# Shaping a minibinder against a bacterial N-acetyltransferase domain

The starting design is a 63-residue minibinder with two helices, set against a bacterial N-acetyltransferase domain-containing protein.

Target: MVSIIQMKLEDSYRIHDIDRSETIDLIYKCKNGVLEEITAGHECPNWKEDDYYEIISRYEYELKNGGTAFGAYNGDKLVGFGVLAHKFRGKENNQLQIDLMYVTREYRRQGIGSQILDALSKVAIQKGAKYLYISSTETNSAVKFYSSYGSTITSEIDEELFEKEPYDIHMIKKL

Starting design: VEEKLEYMKRLEARIAEVERKIEENRGKEGYQIILKHELAQLERMFDKTLVEYVMEVEEALNQ

A model of the two together, with the target as the first chain:
């Protein structure tokens, strides 16, 4: 049984439980608001220690500044987590970003990602957000996940986030 | 200070490896995009660490 629990700053070490490896068969490229499918055929390996360091640093930055994290636990093991960023975005200052979203390899396709997003969405609504801003990695699995959750390609690109992640598919979900 | 220099050296090695893969896999459009995404992430990690390194050096000099 997987439990969805709010994570705290001191829980950052649990991120080492996540295996982010995946087989990538298809990716997307966004061209003039339209997605193009591209065959890839690549096995993406798990994070190296330097990559965990970066993810943990981003996690800690958000939690120290008012962001919110939820994790999915099987007993003591973290099997997924997500982070709602603290900074409001958009022209009407009513969007909050999903900064991090990961489900460990063995536990994918079991609805865990949606349960984490549900928890983060409730917090976003309580904070007054009207939308989630999502910078989805270009993989078929990620784009399909966010699309099935109700996200669509945004016409209002966040300049800062695009400069950081120009290859991501930038999406928005109405809360 | 010295830990951040070693980290940057590791990142440079990873950047060089990804750049080699990009060159070796010309014509594989999907894999090129994946590699370019990884390269951008590594470059961002390097730049962030460089800023932190400079701040640490400045702090040490003010001690």
């Amino acid at each position: 049984m997987v439990s969805i629990i709010q994570m705290k700053l001191e829980d950052s070490y649990r991120i080492h439980d996540i295996d982010r490896s995946e087989t990538i068969d298809l990716i997307y490229k966004c061209k003039n608001g339209v997605l193009e499918e591209i065959t890839a055929g690549h096995e993406c390996p798990n994070w190296k220690e330097d990559d965990y360091y970066e993810i943990i640093s981003r996690y800690e930055y958000e939690l120290k500044n008012g962001g919110t994290a939820f994790g999915a636990y099987n007993g003591d093991k973290l099997v997924g987590f997500g982070v709602l960023a603290h900074k409001f975005r958009g022209k009407e200052n009513n969007q909050l970003q999903i900064d991090l979203m990961y489900v460990t390899r063995e536990y994918r396709r079991q609805g865990i990602g949606s349960q984490i997003l549900d928890a983060l969405s409730k917090v976003a609504i309580q904070k007054g957000a009207k939308y989630l801003y999502i910078s989805s990695t270009e993989t078929n699995s990620a784009v399909k996940f966010y699309s099935s959750y109700g996200s669509t390609i945004t016409s209002e690109i966040d300049e800062e986030l695009f400069e950081k992640e120009p290859y991501d598919i930038h999406m928005i979900k109405k809360l | 200070v010295e830990e951040k220099l070693e980290y940057m050296k590791r990142l440079e090695a990873r950047i060089a490896e990804v750049e080699r893969k990009i060159e070796e896999n010309r014509g594989k459009e999907g894999y090129q995009i994946i590699l370019k995404h990884e390269l951008a992430q590594l470059e961002r990690m390097f730049d962030k660490t460089l800023v932190e390194y400079v701040m640490e050096v400045e702090e040490a000099l003010n001690q």

The structures here are models, so every effect on binding is a prediction rather than a measurement.

Helix 1 of the binder presents Tyr7, Arg10 and Arg14 to the target's Asp50, Asp51 and Tyr53. Helix 2 covers more ground. Its Ile33 and Ile34 lie on target strands around Ile24, Ile27 and His42, its His37 and Arg44 reach loops bearing Glu138 and Glu165, and its Lys48 pairs with the target's Glu54. Each mutant is built from, and compared with, the best design so far, which we call the working design.

## Y31K

The binder's Tyr31 rests against target His42. The predicted effect of Y31K on binding is neutral, so the working design stays as it is. Lysine keeps the contact, suggesting that an aromatic ring is not needed here. Elsewhere, binder Tyr7 loses touch with target Tyr53.

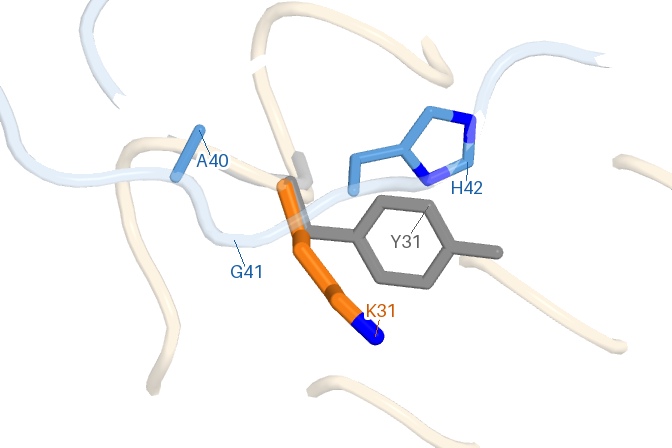
Y31K beside target Ala40, Gly41 and His42, with the old side chain gray, the new one orange and the target's residues blue. The close-ups each come from a single predicted structure, whose polar contacts are dashed; the discussion ignores those that don't recur across predictions.

## Y7G and K36H

Binder Tyr7 lies against target Asp50 and Tyr53, and binder Lys36 against target Tyr167. Modeling suggests that with Y7G and K36H the binder gains affinity, and both are carried forward. Gly7 has no lasting contact, His36 still meets Tyr167, and binder Arg14 settles against target Lys48. These contacts do not readily explain the gain, and neither change can be credited alone.

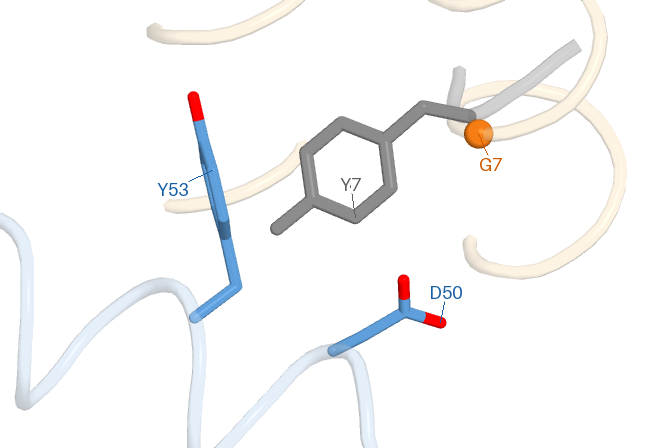
Y7G with target Asp50 and Tyr53.

## R14N, I34Y and K48H

Binder Arg14 leans on target Lys48 and forms a salt bridge with Asp51, while Ile34 sits among the target's Ile24, Ile27 and His42. The binder's own Lys48 pairs with target Glu54 and hydrogen-bonds to Ser57. If R14N, I34Y and K48H are made, predicted binding is much poorer, and the mutant is dropped.

Asn14 and His48 only graze the target, and Tyr34 leaves the isoleucines to lie against His42 and Cys44. Shorter, largely uncharged side chains cannot replace the salt bridges, so lost charge pairing and lost hydrophobic contact may both contribute.

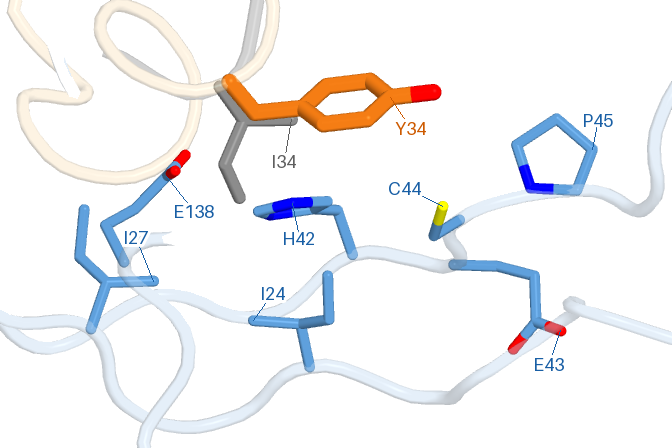
I34Y among target Ile24, Ile27, His42, Cys44 and their neighbors.

## G7M

Binder Gly7 has no side chain to offer the target. Computed against the working design, G7M is positive for binding, and we keep it. Met7 reaches target Asp50 and Tyr53, as the original tyrosine did. Its flexible, nonpolar chain probably covers surface that glycine leaves bare, and methionine also favors a helix more than glycine does.

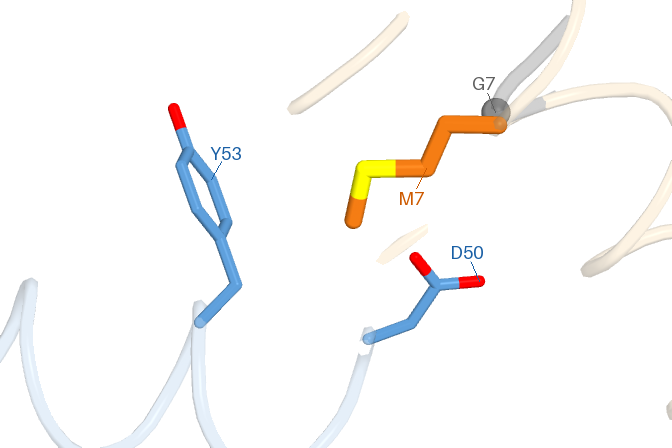
G7M with target Asp50 and Tyr53.

## E29F, Y31W and Q41F

Binder Glu29 touches target Ile38 and sits near the like-charged Glu36. Binder Tyr31 meets target His42, and Gln41 just brushes target Glu165. With E29F, Y31W and Q41F, the modeled complex seems far more loosely bound, and the changes are discarded. The mutant cannot be placed reliably, so its contacts are unknown. These bulky rings may be hard to accommodate, but that is conjecture.

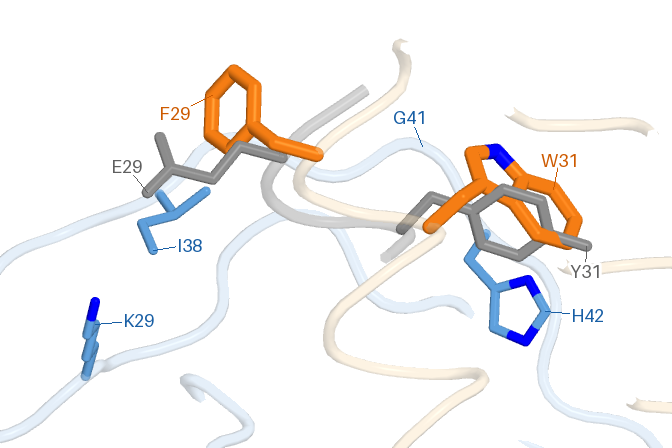
E29F and Y31W near target Lys29, Ile38, Gly41 and His42.

## M7Y, H36Y and H37R

Binder Met7 contacts target Asp50 and Tyr53, and His36 contacts target Tyr167. Binder His37 lies against the target's Glu138 and Tyr167, with hydrogen bonds to Glu138 and Glu165. The predicted effect of M7Y, H36Y and H37R is strongly negative, and none is kept.

Both tyrosines retain their predecessors' partners. Arg37 gives up Tyr167, which binder Ile33 picks up, but touches Thr137 and forms salt bridges with Glu138, Glu165 and Asp168. The contacts look favorable and leave the loss unexplained: added salt bridges do not guarantee a better prediction.

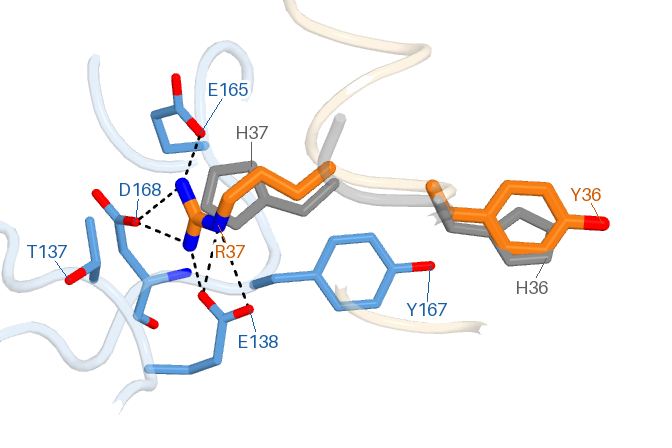
H37R and H36Y with target Thr137, Glu138, Glu165, Tyr167 and Asp168.

## R10I, G30T and Y31A

Binder Arg10 forms a salt bridge with target Asp50. Binder Gly30 skims the target's Ile27 and Ile38 through Ala40, and Tyr31 meets target His42. Modeling suggests that with R10I, G30T and Y31A the binder loses much of its affinity, so the working design stands. No trustworthy binding arrangement emerges. Isoleucine cannot pair with aspartate, threonine may crowd a spot suited to glycine, and alanine has little reach, but we cannot tell which matters.

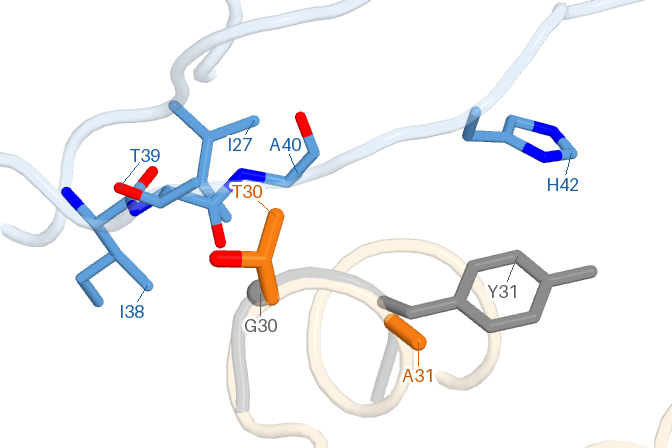
G30T and Y31A, overlaid on the working design's pose, near target Ile27, Ile38, Thr39, Ala40 and His42.

## E29D, Y31P and H37Y

Binder Glu29 contacts target Ile38 near Glu36, Tyr31 contacts target His42, and His37 hydrogen-bonds to target Glu138 and Glu165 beside Tyr167. If E29D, Y31P and H37Y are made, binding is expected to be far poorer, and we set them aside. The mutant's position on the target is uncertain. Proline could distort helix 2, and tyrosine may suit the acidic site poorly.

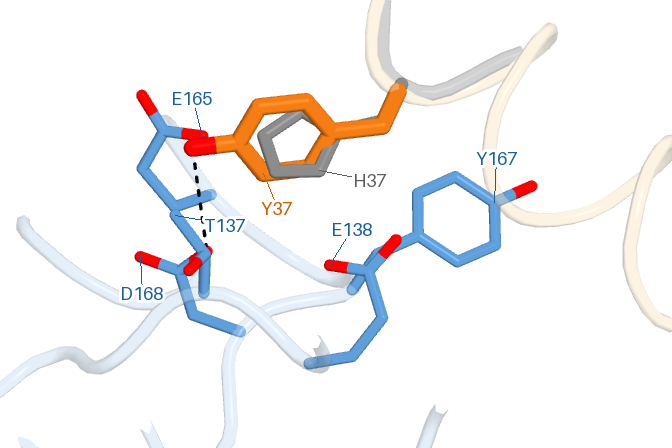
H37Y with target Thr137, Glu138, Glu165, Tyr167 and Asp168.

## R14Y and R44Y

Binder Arg14 pairs with target Asp51 and leans on target Lys48. Binder Arg44 pairs with target Glu165, rests on Lys164 and hydrogen-bonds to its backbone. Computed against the working design, R14Y with R44Y is strongly negative for binding, and both arginines stay. The model finds no dependable placement. Tyrosine cannot form either salt bridge, a plausible cause, though the two changes are not separated.

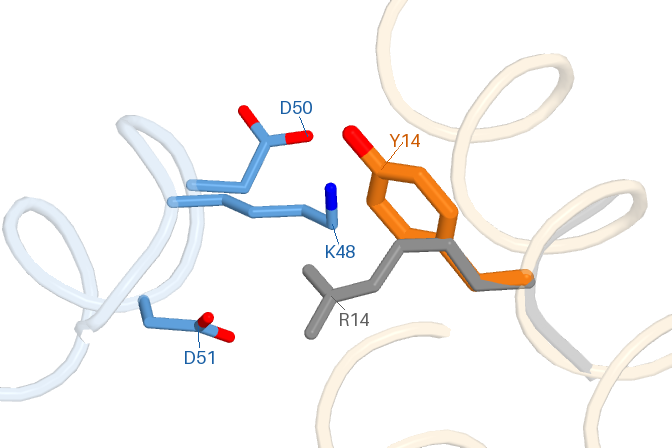
R14Y, overlaid on the working design's pose, near target Lys48, Asp50 and Asp51.

## H37K, A40N and Q41R

Binder His37 hydrogen-bonds to target Glu138 and Glu165 and touches Tyr167. Binder Ala40 has no stable partner, and Gln41 only brushes target Glu165. With H37K, A40N and Q41R, the modeled complex seems more tightly bound, and this mutant becomes the working design.

Lys37 forms salt bridges with the target's Glu138, Glu165 and Asp168, hydrogen-bonds to Thr137 and stays against Tyr167, which binder Ile33 now also touches. Asn40 hydrogen-bonds to the backbone of target Lys164, and Arg41 pairs with target Asp51. Added positive charge plausibly suits this acidic surface. Yet Arg37 made the same salt bridges in a much poorer mutant, so the credit goes to the set as a whole.

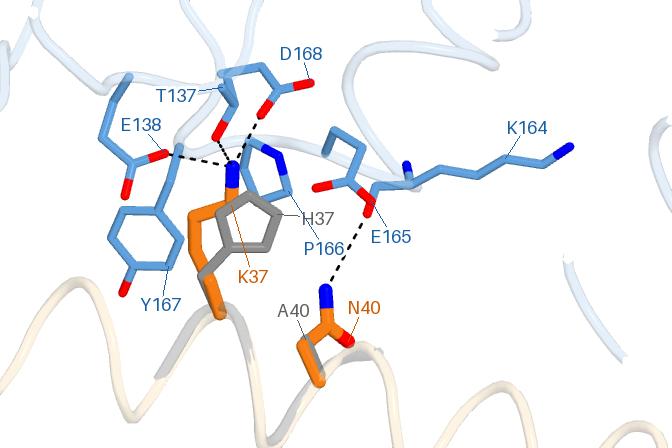
H37K and A40N with target Thr137, Glu138 and the stretch from Lys164 to Asp168.

## M7F, E29L and I34Y

Binder Met7 touches target Asp50 and Tyr53. Binder Glu29 now pairs with target Lys29 while touching Ile38, and Ile34 rests on target Ile24. The predicted effect of M7F, E29L and I34Y is strongly negative, and the mutant is dropped.

Phe7 keeps only Asp50, Leu29 keeps only Ile38, and Tyr34 again turns to target His42 and Cys44. Binder Ile33 gains target Glu138, but binder Lys4 loses a hydrogen bond to Tyr53 and binder Lys48 its salt bridge with Glu54. Such scattered losses suggest that the binder sits slightly differently.

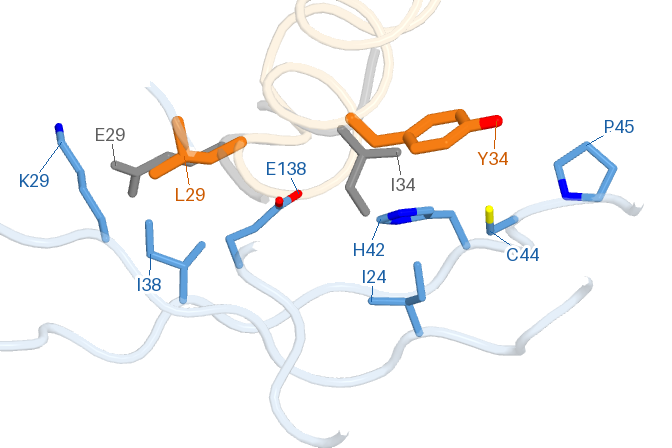
I34Y and E29L near target Ile24, Lys29, Ile38, His42 and Cys44.

## Y31K, H36K and A60L

Binder Tyr31 meets target His42, His36 now only grazes target Tyr167, and Ala60 has no lasting contact. Modeling suggests that with Y31K, H36K and A60L the binder retains its affinity, and the working design is unchanged. Lys31 just skims target Ala40 and Gly41, Lys36 rests on Tyr167, and Leu60 finds no partner. Binder Lys37 no longer lies snugly against target Glu138. These small shifts may offset one another.

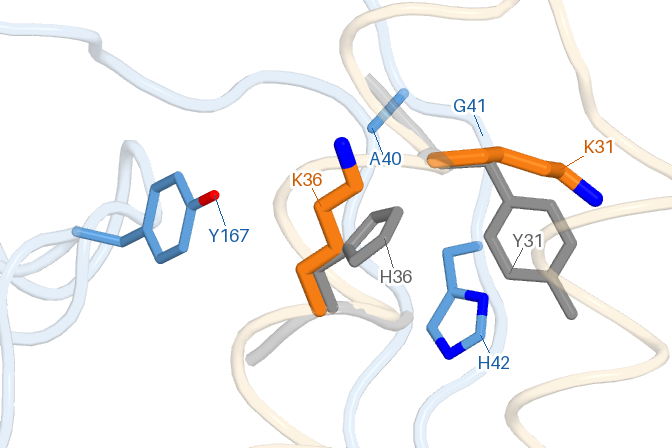
Y31K and H36K near target Ala40, Gly41, His42 and Tyr167.

## L5I and T49A

Neither Leu5 nor Thr49 of the binder has a steady partner on the target. If L5I and T49A are made, predicted binding is comparable, and they are not adopted. Ile5 and Ala49 also stay clear of the target, which probably explains the small effect.

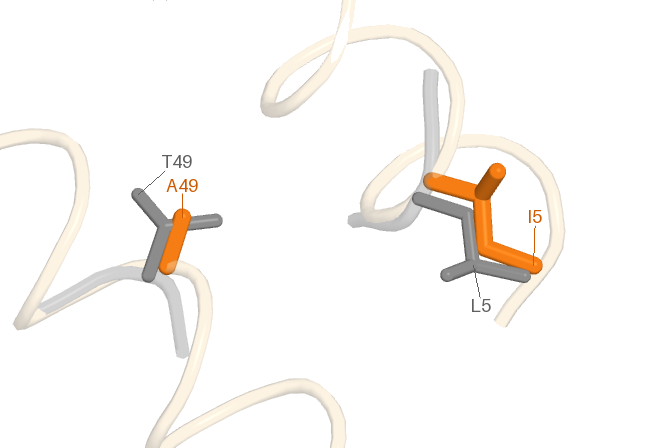
L5I and T49A, with no target residue near enough to draw.

## Y31K in the Lys37 background

Binder Tyr31 still rests on target His42. Computed against the working design, Y31K alone is flat for binding, so tyrosine stays. Lys31 gives up His42 and only brushes target Ala40 and Gly41, implying that the His42 contact from this position adds little.

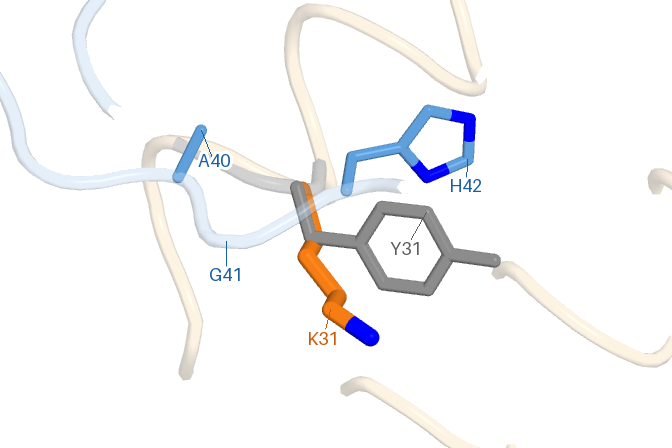
Y31K near target Ala40, Gly41 and His42.

## E23A, Y31K and H36K

Binder Glu23 has no stable target contact, while Tyr31 meets target His42 and His36 grazes target Tyr167. With E23A, Y31K and H36K, the modeled complex seems just as tightly bound, and we keep the working design. Ala23 has no partner, Lys31 skims target Ala40 through His42, Lys36 rests on Tyr167, and binder Ile33 gains target Glu138. Positions 31 and 36 again appear to tolerate lysine.

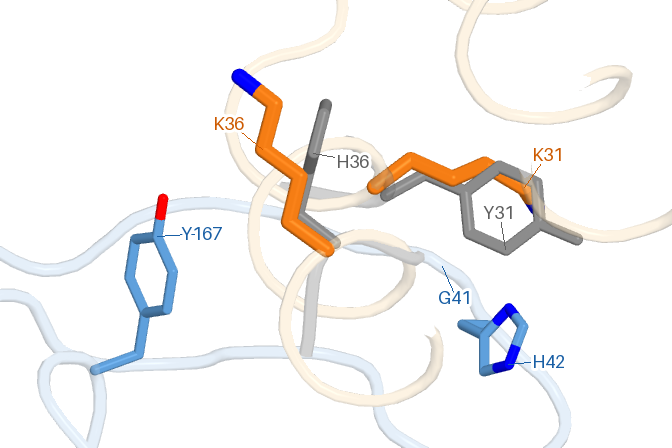
Y31K and H36K near target Gly41, His42 and Tyr167.

## L5I

Binder Leu5 makes no steady contact with the target. The predicted effect of L5I is neutral, and leucine stays. Ile5 makes none either, as expected for a conservative change outside the interface.

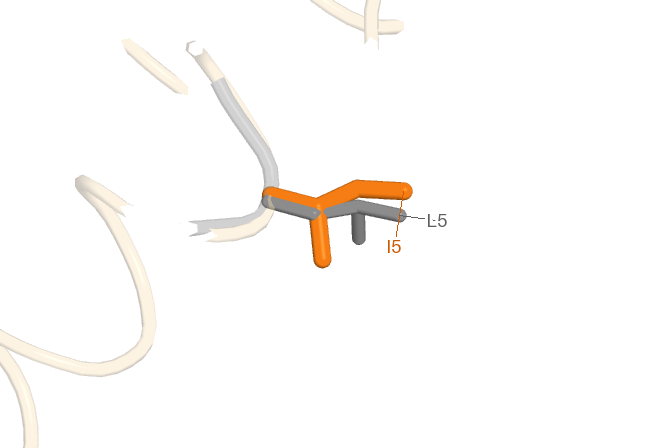
L5I, with no target residue within drawing range.

## The final design

The best design overall is the mutant that introduced H37K, A40N and Q41R, and it also carries Y7M and K36H relative to the start. Its interface is modeled with confidence, and its predicted binding is far better than the starting design's.

Final design: VEEKLEMMKRLEARIAEVERKIEENRGKEGYQIILHKELNRLERMFDKTLVEYVMEVEEALNQ

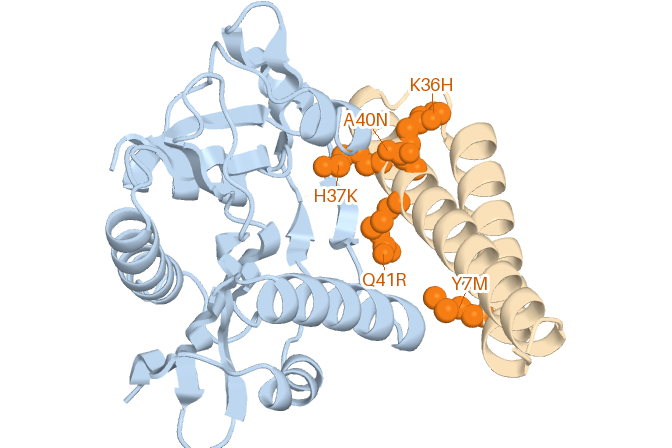
The final complex, with the target pale blue, the binder pale orange and the side chains that differ from the start as orange spheres.

## What this target wants

The predictions favor long, positively charged binder side chains facing the target's acids. Arg10 meets Asp50, Arg14 and Arg41 meet Asp51, Lys48 meets Glu54, Arg44 meets Glu165, and Lys37 reaches Glu138, Glu165 and Asp168. Binder Asn40 and Arg44 add hydrogen bonds to the target's Lys164 backbone, binder Lys4 bonds to Tyr53, and binder Glu29 supplies the opposite charge for target Lys29.

For nonpolar contact, the models favor aliphatic side chains: binder Met7 against target Asp50 and Tyr53, Ile33 against Ile27 and Tyr167, Ile34 against Ile24, and Met45 against Asp50 and Glu54. Binder position 31 accepts tyrosine or lysine and position 36 histidine or lysine, while the changes tried at 5, 23, 49 and 60 make little predicted difference.

The predictions disfavor removing the basic residues at binder positions 10, 14, 44 and 48, placing large aromatics at 7, 29, 34, 37 or 41, enlarging Gly30, and putting proline at 31. These warnings come from combined changes, so each is less certain than the overall pattern.